The starting design was an 89-residue minibinder that laid two helices against an SRPBCC domain-containing protein from an Armatimonadota bacterium.

Target sequence: MNLQTVIIEREFAHPLEVIFRAFVDPEISTKWIAPDGFQCIENVNEARVGGISRTVLQDREGNTSVCEGNIIEFIENQEFEIEFWLQFGDFKIEGLKNKTTFKQSDLGTKVIVELLVPEGDFVTGATAGWNQSFDNLEKQLEQSS

Starting design: MSSRDELEELEARMRAFMAYVQFILSAFMIIFERLMERLEEADGEDREEEEERIRRFMRFMRNFLKGAIHEMEDLMEQEEELEERERRR

Predicted complex (target, then binder):
Amino acid sequence: MNLQTVIIEREFAHPLEVIFRAFVDPEISTKWIAPDGFQCIENVNEARVGGISRTVLQDREGNTSVCEGNIIEFIENQEFEIEFWLQFGDFKIEGLKNKTTFKQSDLGTKVIVELLVPEGDFVTGATAGWNQSFDNLEKQLEQSS
Amino acid sequence: MSSRDELEELEARMRAFMAYVQFILSAFMIIFERLMERLEEADGEDREEEEERIRRFMRFMRNFLKGAIHEMEDLMEQEEELEERERRR
């Protein structure tokens, strides 16, 4: 299986520590991580190297998809990296990575999501999905202010 | 937000939905190809086990497609309602 890198970026008009917490605290990320049409029904993040990261999304028919892996890098308020797999029932695609970096910017916080995913038609869907999640996060932060 | 803005937002959601379906189907193709490779290498009882694994995958894929069709139909219905509202203005 050949892999490729996809980079998704978004700048948020909020302090870095607020944005970082929104990613690493599963009680917060549960509220924004699912794209439209899906519900996050399980969200685990043991925020340390060697910890488990696990997100379960469910559609209206009850079908689930799982993103699960191990945290291989974690630096408070700077970045983390997860080696993960996608799971659909008994079937999975392994050897994927998500490295997320948080940088101070003039307008607030720039988030850079760097994904290692299979080659092919994954770029468009991954980009669209993350941008929807980012939109949901922005809406959540506006409601919390 | 105007009726035109609402329709444009719905159309953007439809495009995002289709991109997500494409992503998931691409993942399913990878899984299916691996299952076919395992089947080609299997014989005897191992082959029967791999055939059953493929049947389970096909059922999982069918259920996902039912969910996707349901979501697509809801989006299409919302678009028709918005266009009907626009024609009546």
């Amino acid at each position: 299986m050949n892999l490729q890198t996809v980079i998704i970026e978004r700048e948020f008009a909020h302090p870095l520590e607020v944005i970082f917490r929104a990613f690493v605290d599963p009680e917060i990320s549960t509220k924004w991580i699912a794209p439209d049409g899906f519900q996050c029904i399980e969200n685990v993040n043991e925020a340390r190297v060697g910890g488990i990261s696990r997100t379960v999304l469910q559609d209206r028919e009850g079908n689930t998809s799982v993103c699960e892996g191990n945290i291989i890098e974690f630096i408070e308020n700077q970045e983390f990296e997860i080696e993960f797999w996608l799971q659909f029932g008994d079937f999975k695609i392994e050897g994927l990575k998500n490295k997320t970096t948080f940088k101070q910017s003039d307008l607030g916080t720039k988030v850079i999501v760097e994904l290692l995913v299979p080659e092919g038609d994954f770029v468009t869907g991954a980009t669209a999905g993350w941008n929807q999640s980012f939109d949901n996060l922005e809406k959540q932060l506006e409601q919390s202010s | 937000m105007s009726s035109r803005d609402e329709l444009e937002e719905l159309e953007a959601r439809m495009r995002a939905f289709m991109a997500y379906v494409q992503f998931i189907l691409s993942a399913f193709m990878i899984i299916f190809e691996r299952l076919m490779e395992r089947l080609e290498e299997a014989d005897g009882e191992d082959r029967e086990e791999e055939e059953e694994r493929i049947r389970r995958f096909m059922r999982f894929m069918r259920n996902f497609l039912k969910g996707a069709i349901h979501e697509m139909e809801d989006l299409m219905e919302q678009e028709e309602e918005l266009e009907e509202r626009e024609r009546r203005r």

Helix 1 supplied most of the hydrophobic contact, with binder Phe23, Ala27, Ile30 and Ile31 covering a patch that included target Leu86, Phe88, Phe91, Ile93 and Phe122. Helix 2 added aromatic packing and salt bridges to target Arg60 and Asp90. All structures and binding outcomes here were computed, not measured. Each design was made from, and compared with, the best one so far, called the template.

## Design 1: positions 19 and 23

With p.Ala19Leu and p.Phe23Trp, predicted binding was essentially unchanged. In helix 1, Leu19 touched target Ala128 instead of Thr124, while Trp23 kept the old contacts with target Leu86, Phe122 and Gly125 and added Ala126. There seemed to be room for the extra bulk, but the starting design remained the template.

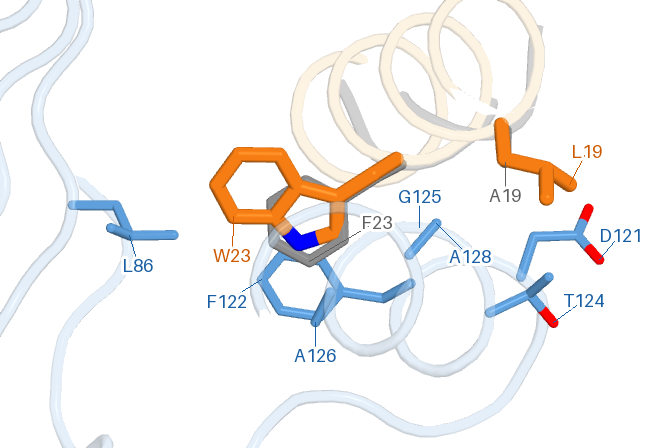
Substitutions p.Phe23Trp and p.Ala19Leu near target Leu86, Phe122 and Ala128, with old side chains gray, new ones orange and target residues blue. Here and below, any dashes link polar atoms that lie close in one sampled model; the text follows the consensus of the predictions, so the two can differ.

## Design 2: position 35

The substitution p.Leu35His reduced predicted binding. Histidine still lay against target Phe91, as leucine had, although binder Arg53 lost contact with that ring. A polar imidazole was probably a poorer partner for this hydrophobic spot.

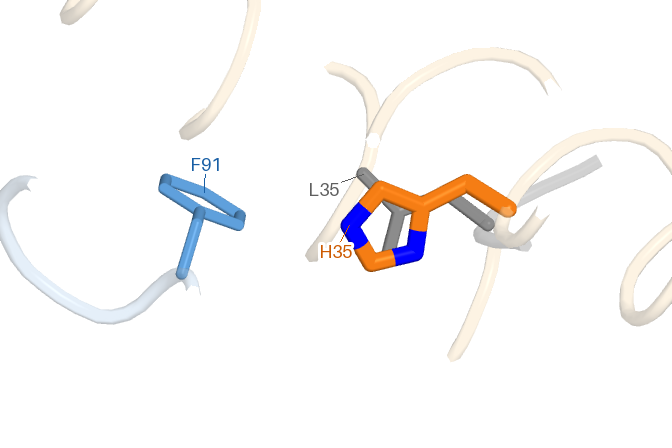
Substitution p.Leu35His beside target Phe91.

## Design 3: positions 30 and 31

Combining p.Ile30Phe and p.Ile31Asp sharply reduced predicted binding. The isoleucines had covered target Met1, Phe91, Ile93, Pro118 and Phe122; afterward, the binder could not be placed reliably. Burying a carboxylate is costly and a larger ring may have crowded the patch, but the two effects could not be separated.

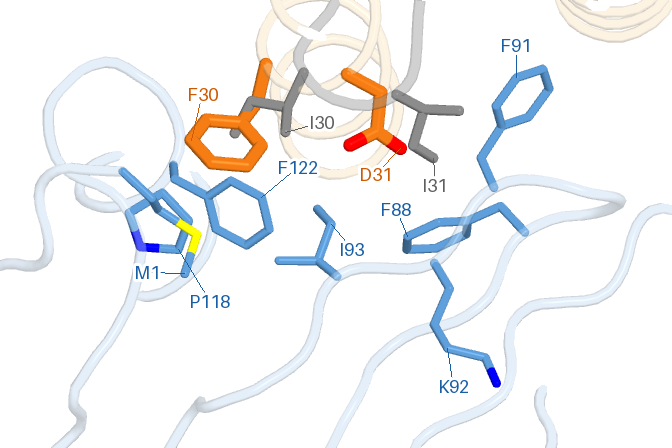
Substitutions p.Ile30Phe and p.Ile31Asp with target Phe91, Ile93 and Phe122.

## Design 4: positions 34 and 56

The pair p.Arg34Phe and p.Arg56Asn left predicted binding about the same. Position 34 lost its hydrogen bond to the backbone of target Lys92, and position 56 its salt bridge to target Asp90. A new bridge from binder Arg13 to target Asp36 may have compensated, or the lost links may have mattered little.

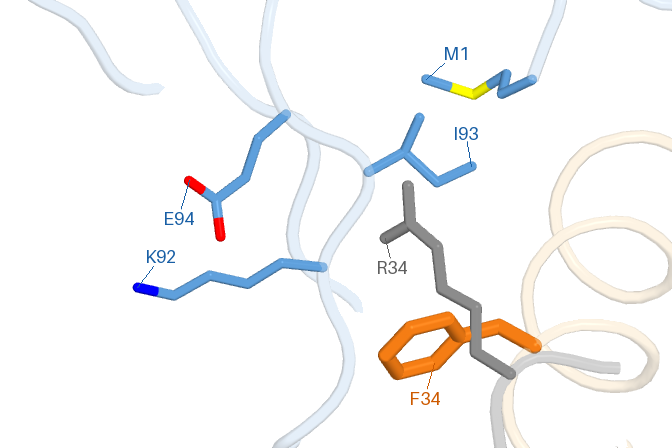
Substitution p.Arg34Phe near target Lys92 and Ile93.

## Design 5: positions 23 and 57

After p.Phe23Ile and p.Phe57Ala, predicted binding was roughly unchanged. Ile23 gave up target Leu86 but kept Phe122 and Gly125 and reached Ala126. On helix 2, Ala57 still touched target Phe91. Position 23 thus appeared to accept hydrophobic side chains of quite different shapes.

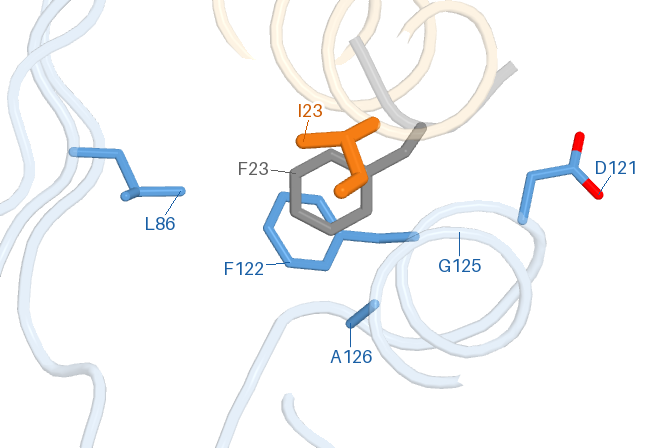
Substitution p.Phe23Ile among target Leu86, Phe122, Gly125 and Ala126.

## Design 6: position 13

Predicted binding held steady with p.Arg13Tyr. Arginine, early in helix 1, had only grazed target Asp36, whereas tyrosine rested against it and hydrogen-bonded to the backbone of target Asp36 and Gly37. Those bonds may simply have replaced bonds to water.

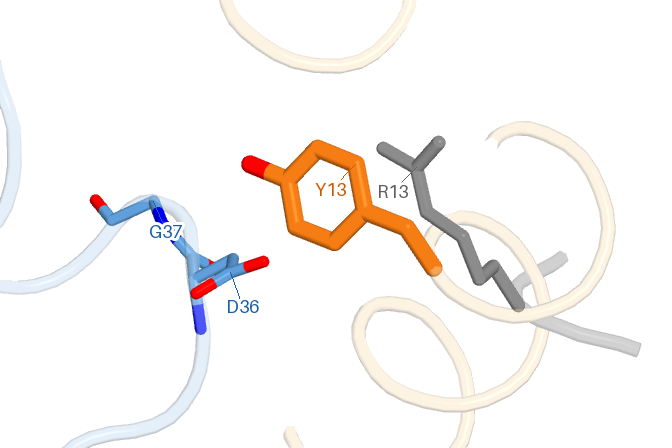
Substitution p.Arg13Tyr beside target Asp36 and Gly37.

## Design 7: positions 34 and 57

Together, p.Arg34Gly and p.Phe57Leu left predicted binding largely unchanged. Leu57 took over the binder's contact with target Phe91, and Gly34 made no lasting contact. The arginine's hydrogen bond to target Lys92 again looked dispensable.

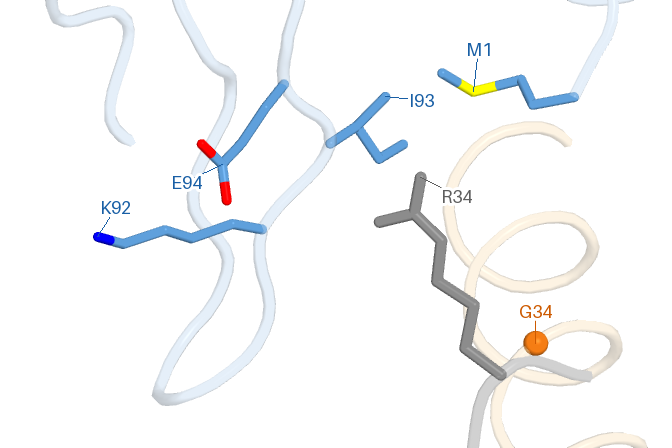
Substitution p.Arg34Gly near target Met1, Lys92 and Glu94.

## Design 8: positions 60 and 71

With p.Phe60Tyr and p.Glu71Thr, both in helix 2, predicted binding improved. Tyr60 preserved the ring's packing on target Phe88 and Gly89, and gained a hydrogen bond to the backbone of target Thr64. Thr71 traded a salt bridge with target Arg60 for close contact with the target's Asp36 and Gly37.

Elsewhere, binder Arg13 formed a salt bridge with target Asp36, and binder Phe17 met target Phe38. The added hydroxyl and the shorter side chain may both have helped seat the binder, but neither was tested alone. This became the template.

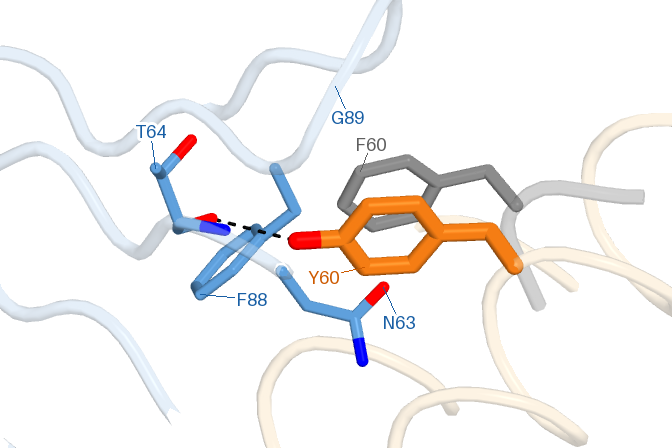
Substitution p.Phe60Tyr with target Asn63, Thr64, Phe88 and Gly89.

## Design 9: position 63

Introducing p.Asn63Ser improved predicted binding. The binder's asparagine had made a backbone hydrogen bond to the target's own Asn63. Serine kept that and added a side-chain bond to the same residue, although binder His70 lost its bond to target Glu61. A short hydroxyl side chain apparently suited this polar loop, and the substitution joined the template.

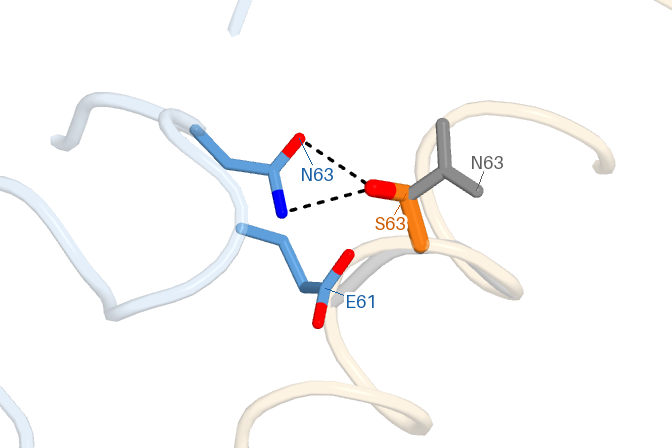
Substitution p.Asn63Ser near target Glu61 and Asn63.

## Design 10: positions 31 and 57

Predicted binding fell steeply with p.Ile31Phe and p.Phe57Thr. Ile31 had spanned target Phe88, Phe91 and Ile93, but phenylalanine reached only Phe91. Binder Thr57 and Leu35 both lost hold of that ring. The hydrophobic cluster seemed to have loosened, though either substitution could have been responsible.

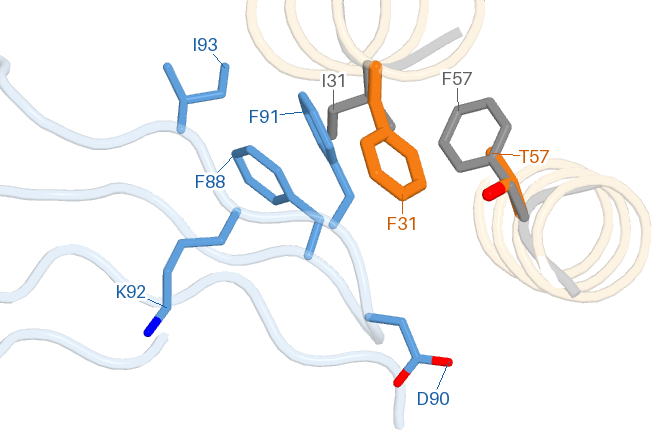
Substitutions p.Ile31Phe and p.Phe57Thr around target Phe88, Phe91 and Ile93.

## Design 11: position 57

On its own, p.Phe57Leu reduced predicted binding. Leucine still touched target Phe91, but binder Ile31 slipped off target Phe88. Leucine and alanine had been tolerated here in paired substitutions on the starting design, so any need for the ring probably depended on the surrounding sequence.

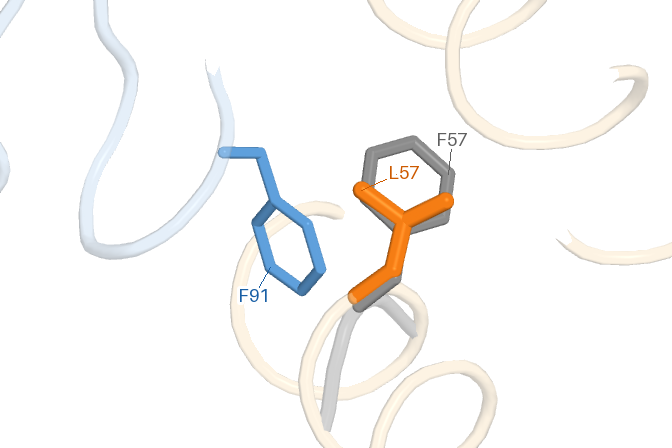
Substitution p.Phe57Leu beside target Phe91.

## Design 12: positions 20 and 56

The combination of p.Tyr20Ile and p.Arg56Glu left predicted binding about level. Ile20 kept the tyrosine's contacts with target Pro35 and Phe38, exchanging target Leu57 for Gly129. Glu56 leaned on target Phe91 and put a negative charge near target Asp90, the arginine's former partner. Tolerance of that reversal suggested the salt bridge contributed little.

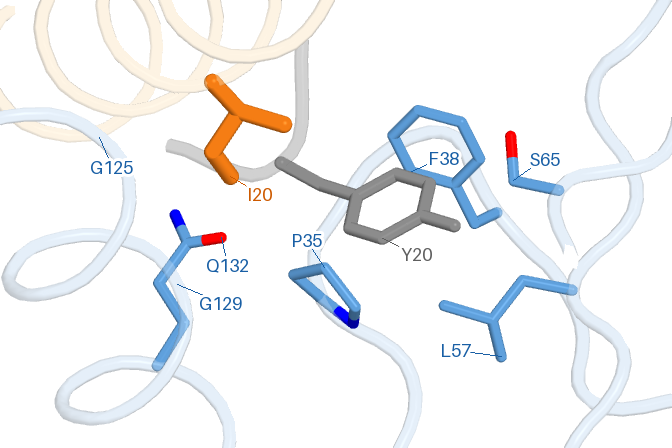
Substitution p.Tyr20Ile with target Pro35, Phe38, Leu57 and Gly129.

## Design 13: position 67

There was no clear change in predicted binding with p.Gly67Ser. Glycine in helix 2 had just brushed target Arg60 and Glu61. Serine nestled against target Asp59 and Glu61 and hydrogen-bonded to the Arg60 backbone. Why that brought no benefit was not evident from the contacts.

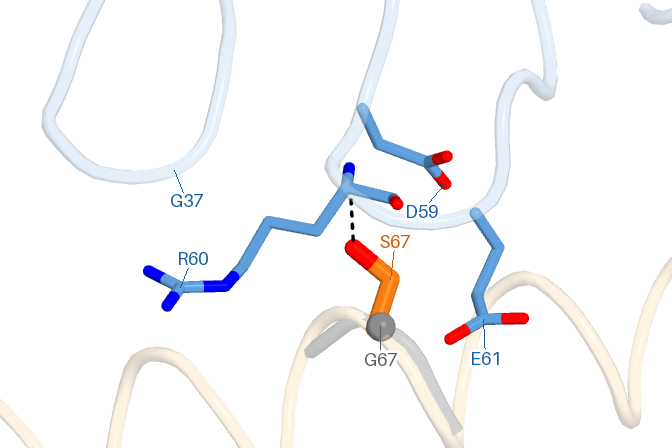
Substitution p.Gly67Ser near target Asp59, Arg60 and Glu61.

## Design 14: position 63

With p.Ser63Phe, predicted binding was greatly reduced. The backbone hydrogen bond to target Asn63 survived, but the side-chain bond disappeared, and binder Leu75 left target Asp36. Since asparagine had also lacked the extra bond, the size of the loss more likely reflected a bulky, nonpolar ring meeting a polar loop.

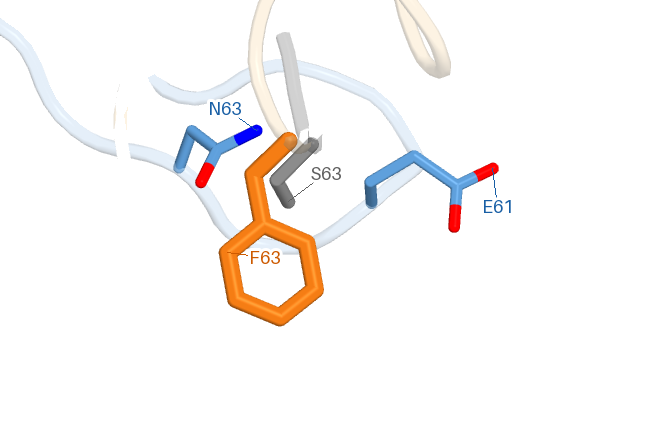
Substitution p.Ser63Phe near target Glu61 and Asn63.

## Design 15: position 13

Making p.Arg13His reduced predicted binding. Histidine still touched target Asp36, but a hydrogen bond replaced the salt bridge, and binder Thr71 lost contact with that aspartate. The charge pair probably mattered in this template; tyrosine had been tolerated in the starting design, which lacked the bridge.

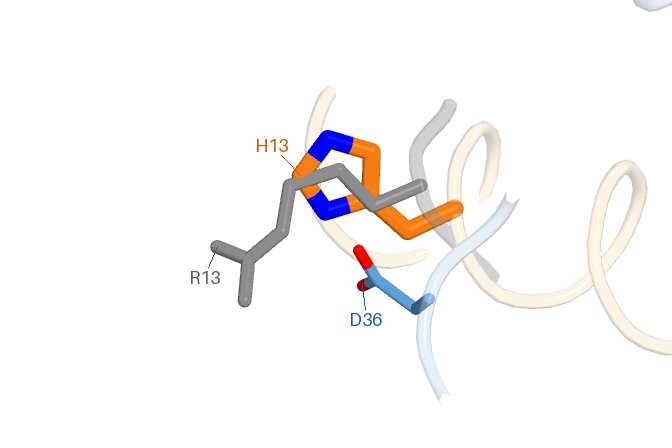
Substitution p.Arg13His beside target Asp36.

## Design 16: positions 22 and 53

Predicted binding was much the same after p.Gln22Arg and p.Arg53Asn. Position 22 swapped packing on target Gly125 for a salt bridge with target Asp121, while position 53 only skimmed target Phe91 before and after. Binder Phe23 lost contact with target Leu86, possibly offsetting any gain from the bridge.

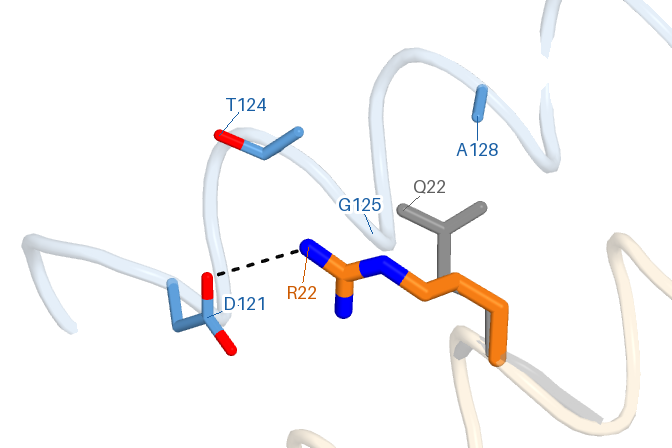
Substitution p.Gln22Arg near target Asp121 and Gly125.

## Design 17: positions 31 and 34

The substitutions p.Ile31Val and p.Arg34Leu left predicted binding effectively unchanged. Valine lost target Phe88 but held Phe91 and Ile93, perhaps because it retained isoleucine's branched, nonpolar shape. Leu34 lightly touched target Met1 and Lys92, where this template's arginine had made no stable contact.

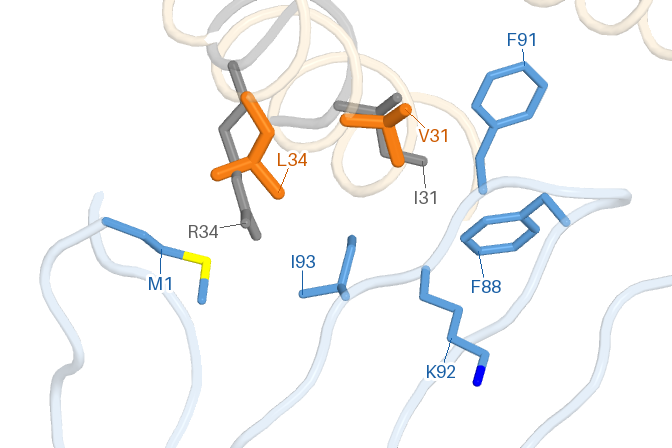
Substitutions p.Ile31Val and p.Arg34Leu with target Met1, Phe88, Phe91, Lys92 and Ile93.

## Design 18: position 70

With p.His70Leu, predicted binding barely moved. Histidine had rested against target Arg60, whereas leucine bonded to it through the binder's backbone. The imidazole apparently contributed little in this part of helix 2.

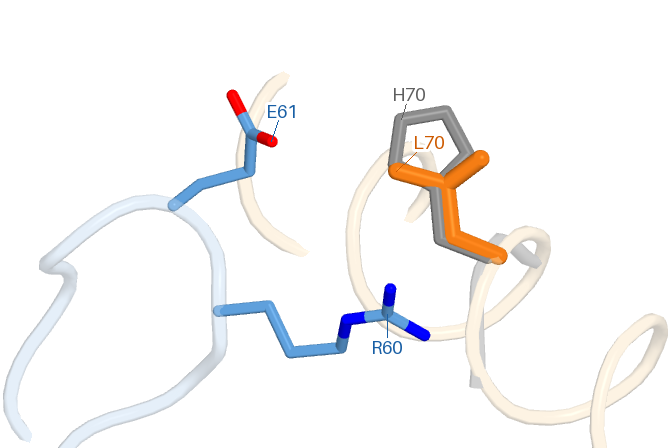
Substitution p.His70Leu near target Arg60 and Glu61.

## Design 19: position 27

The substitution p.Ala27Lys caused a large reduction in predicted binding. Alanine had sat against target Phe88 and Phe122. Lysine stretched across target Leu86, Phe88 and Ile93, and both it and binder Phe23 lost target Phe122. A long, charged side chain probably disrupted the middle of the hydrophobic patch.

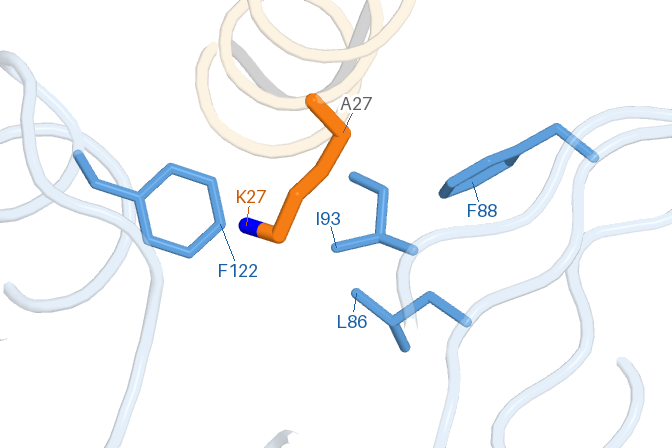
Substitution p.Ala27Lys among target Leu86, Phe88, Ile93 and Phe122.

## What the predictions favored

Design 9 was the best overall, carrying p.Phe60Tyr, p.Asn63Ser and p.Glu71Thr. Its predicted binding was greatly improved over the start, and its interface was modelled with confidence.

Final design: MSSRDELEELEARMRAFMAYVQFILSAFMIIFERLMERLEEADGEDREEEEERIRRFMRYMRSFLKGAIHTMEDLMEQEEELEERERRR

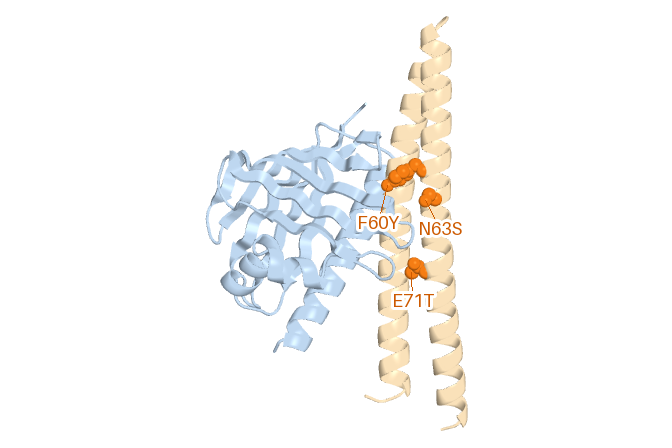
The whole final complex, with the target pale blue, the binder pale orange and side chains that differ from the start shown as orange spheres.

The predictions favored a snug hydrophobic face against target Phe88, Phe91, Ile93 and Phe122. On the binder, that meant small Ala27, branched Ile30, isoleucine or valine at 31, Leu35 and, in the final context, Phe57. Positions 20 and 23 accepted other hydrophobic shapes.

Against the target's polar loops, they favored Ser63 and Arg13 on the binder, plus Tyr60 and Thr71 as a pair. Binder positions 22, 34, 53, 56, 67 and 70 tolerated substitution, and extra polar contacts alone did not guarantee a gain. The things to avoid, by these predictions, were charged or polar side chains in the hydrophobic patch, a bulky ring at 63, loss of the charge at 13 once it paired with target Asp36, and possibly aromatic bulk at 30 or 31.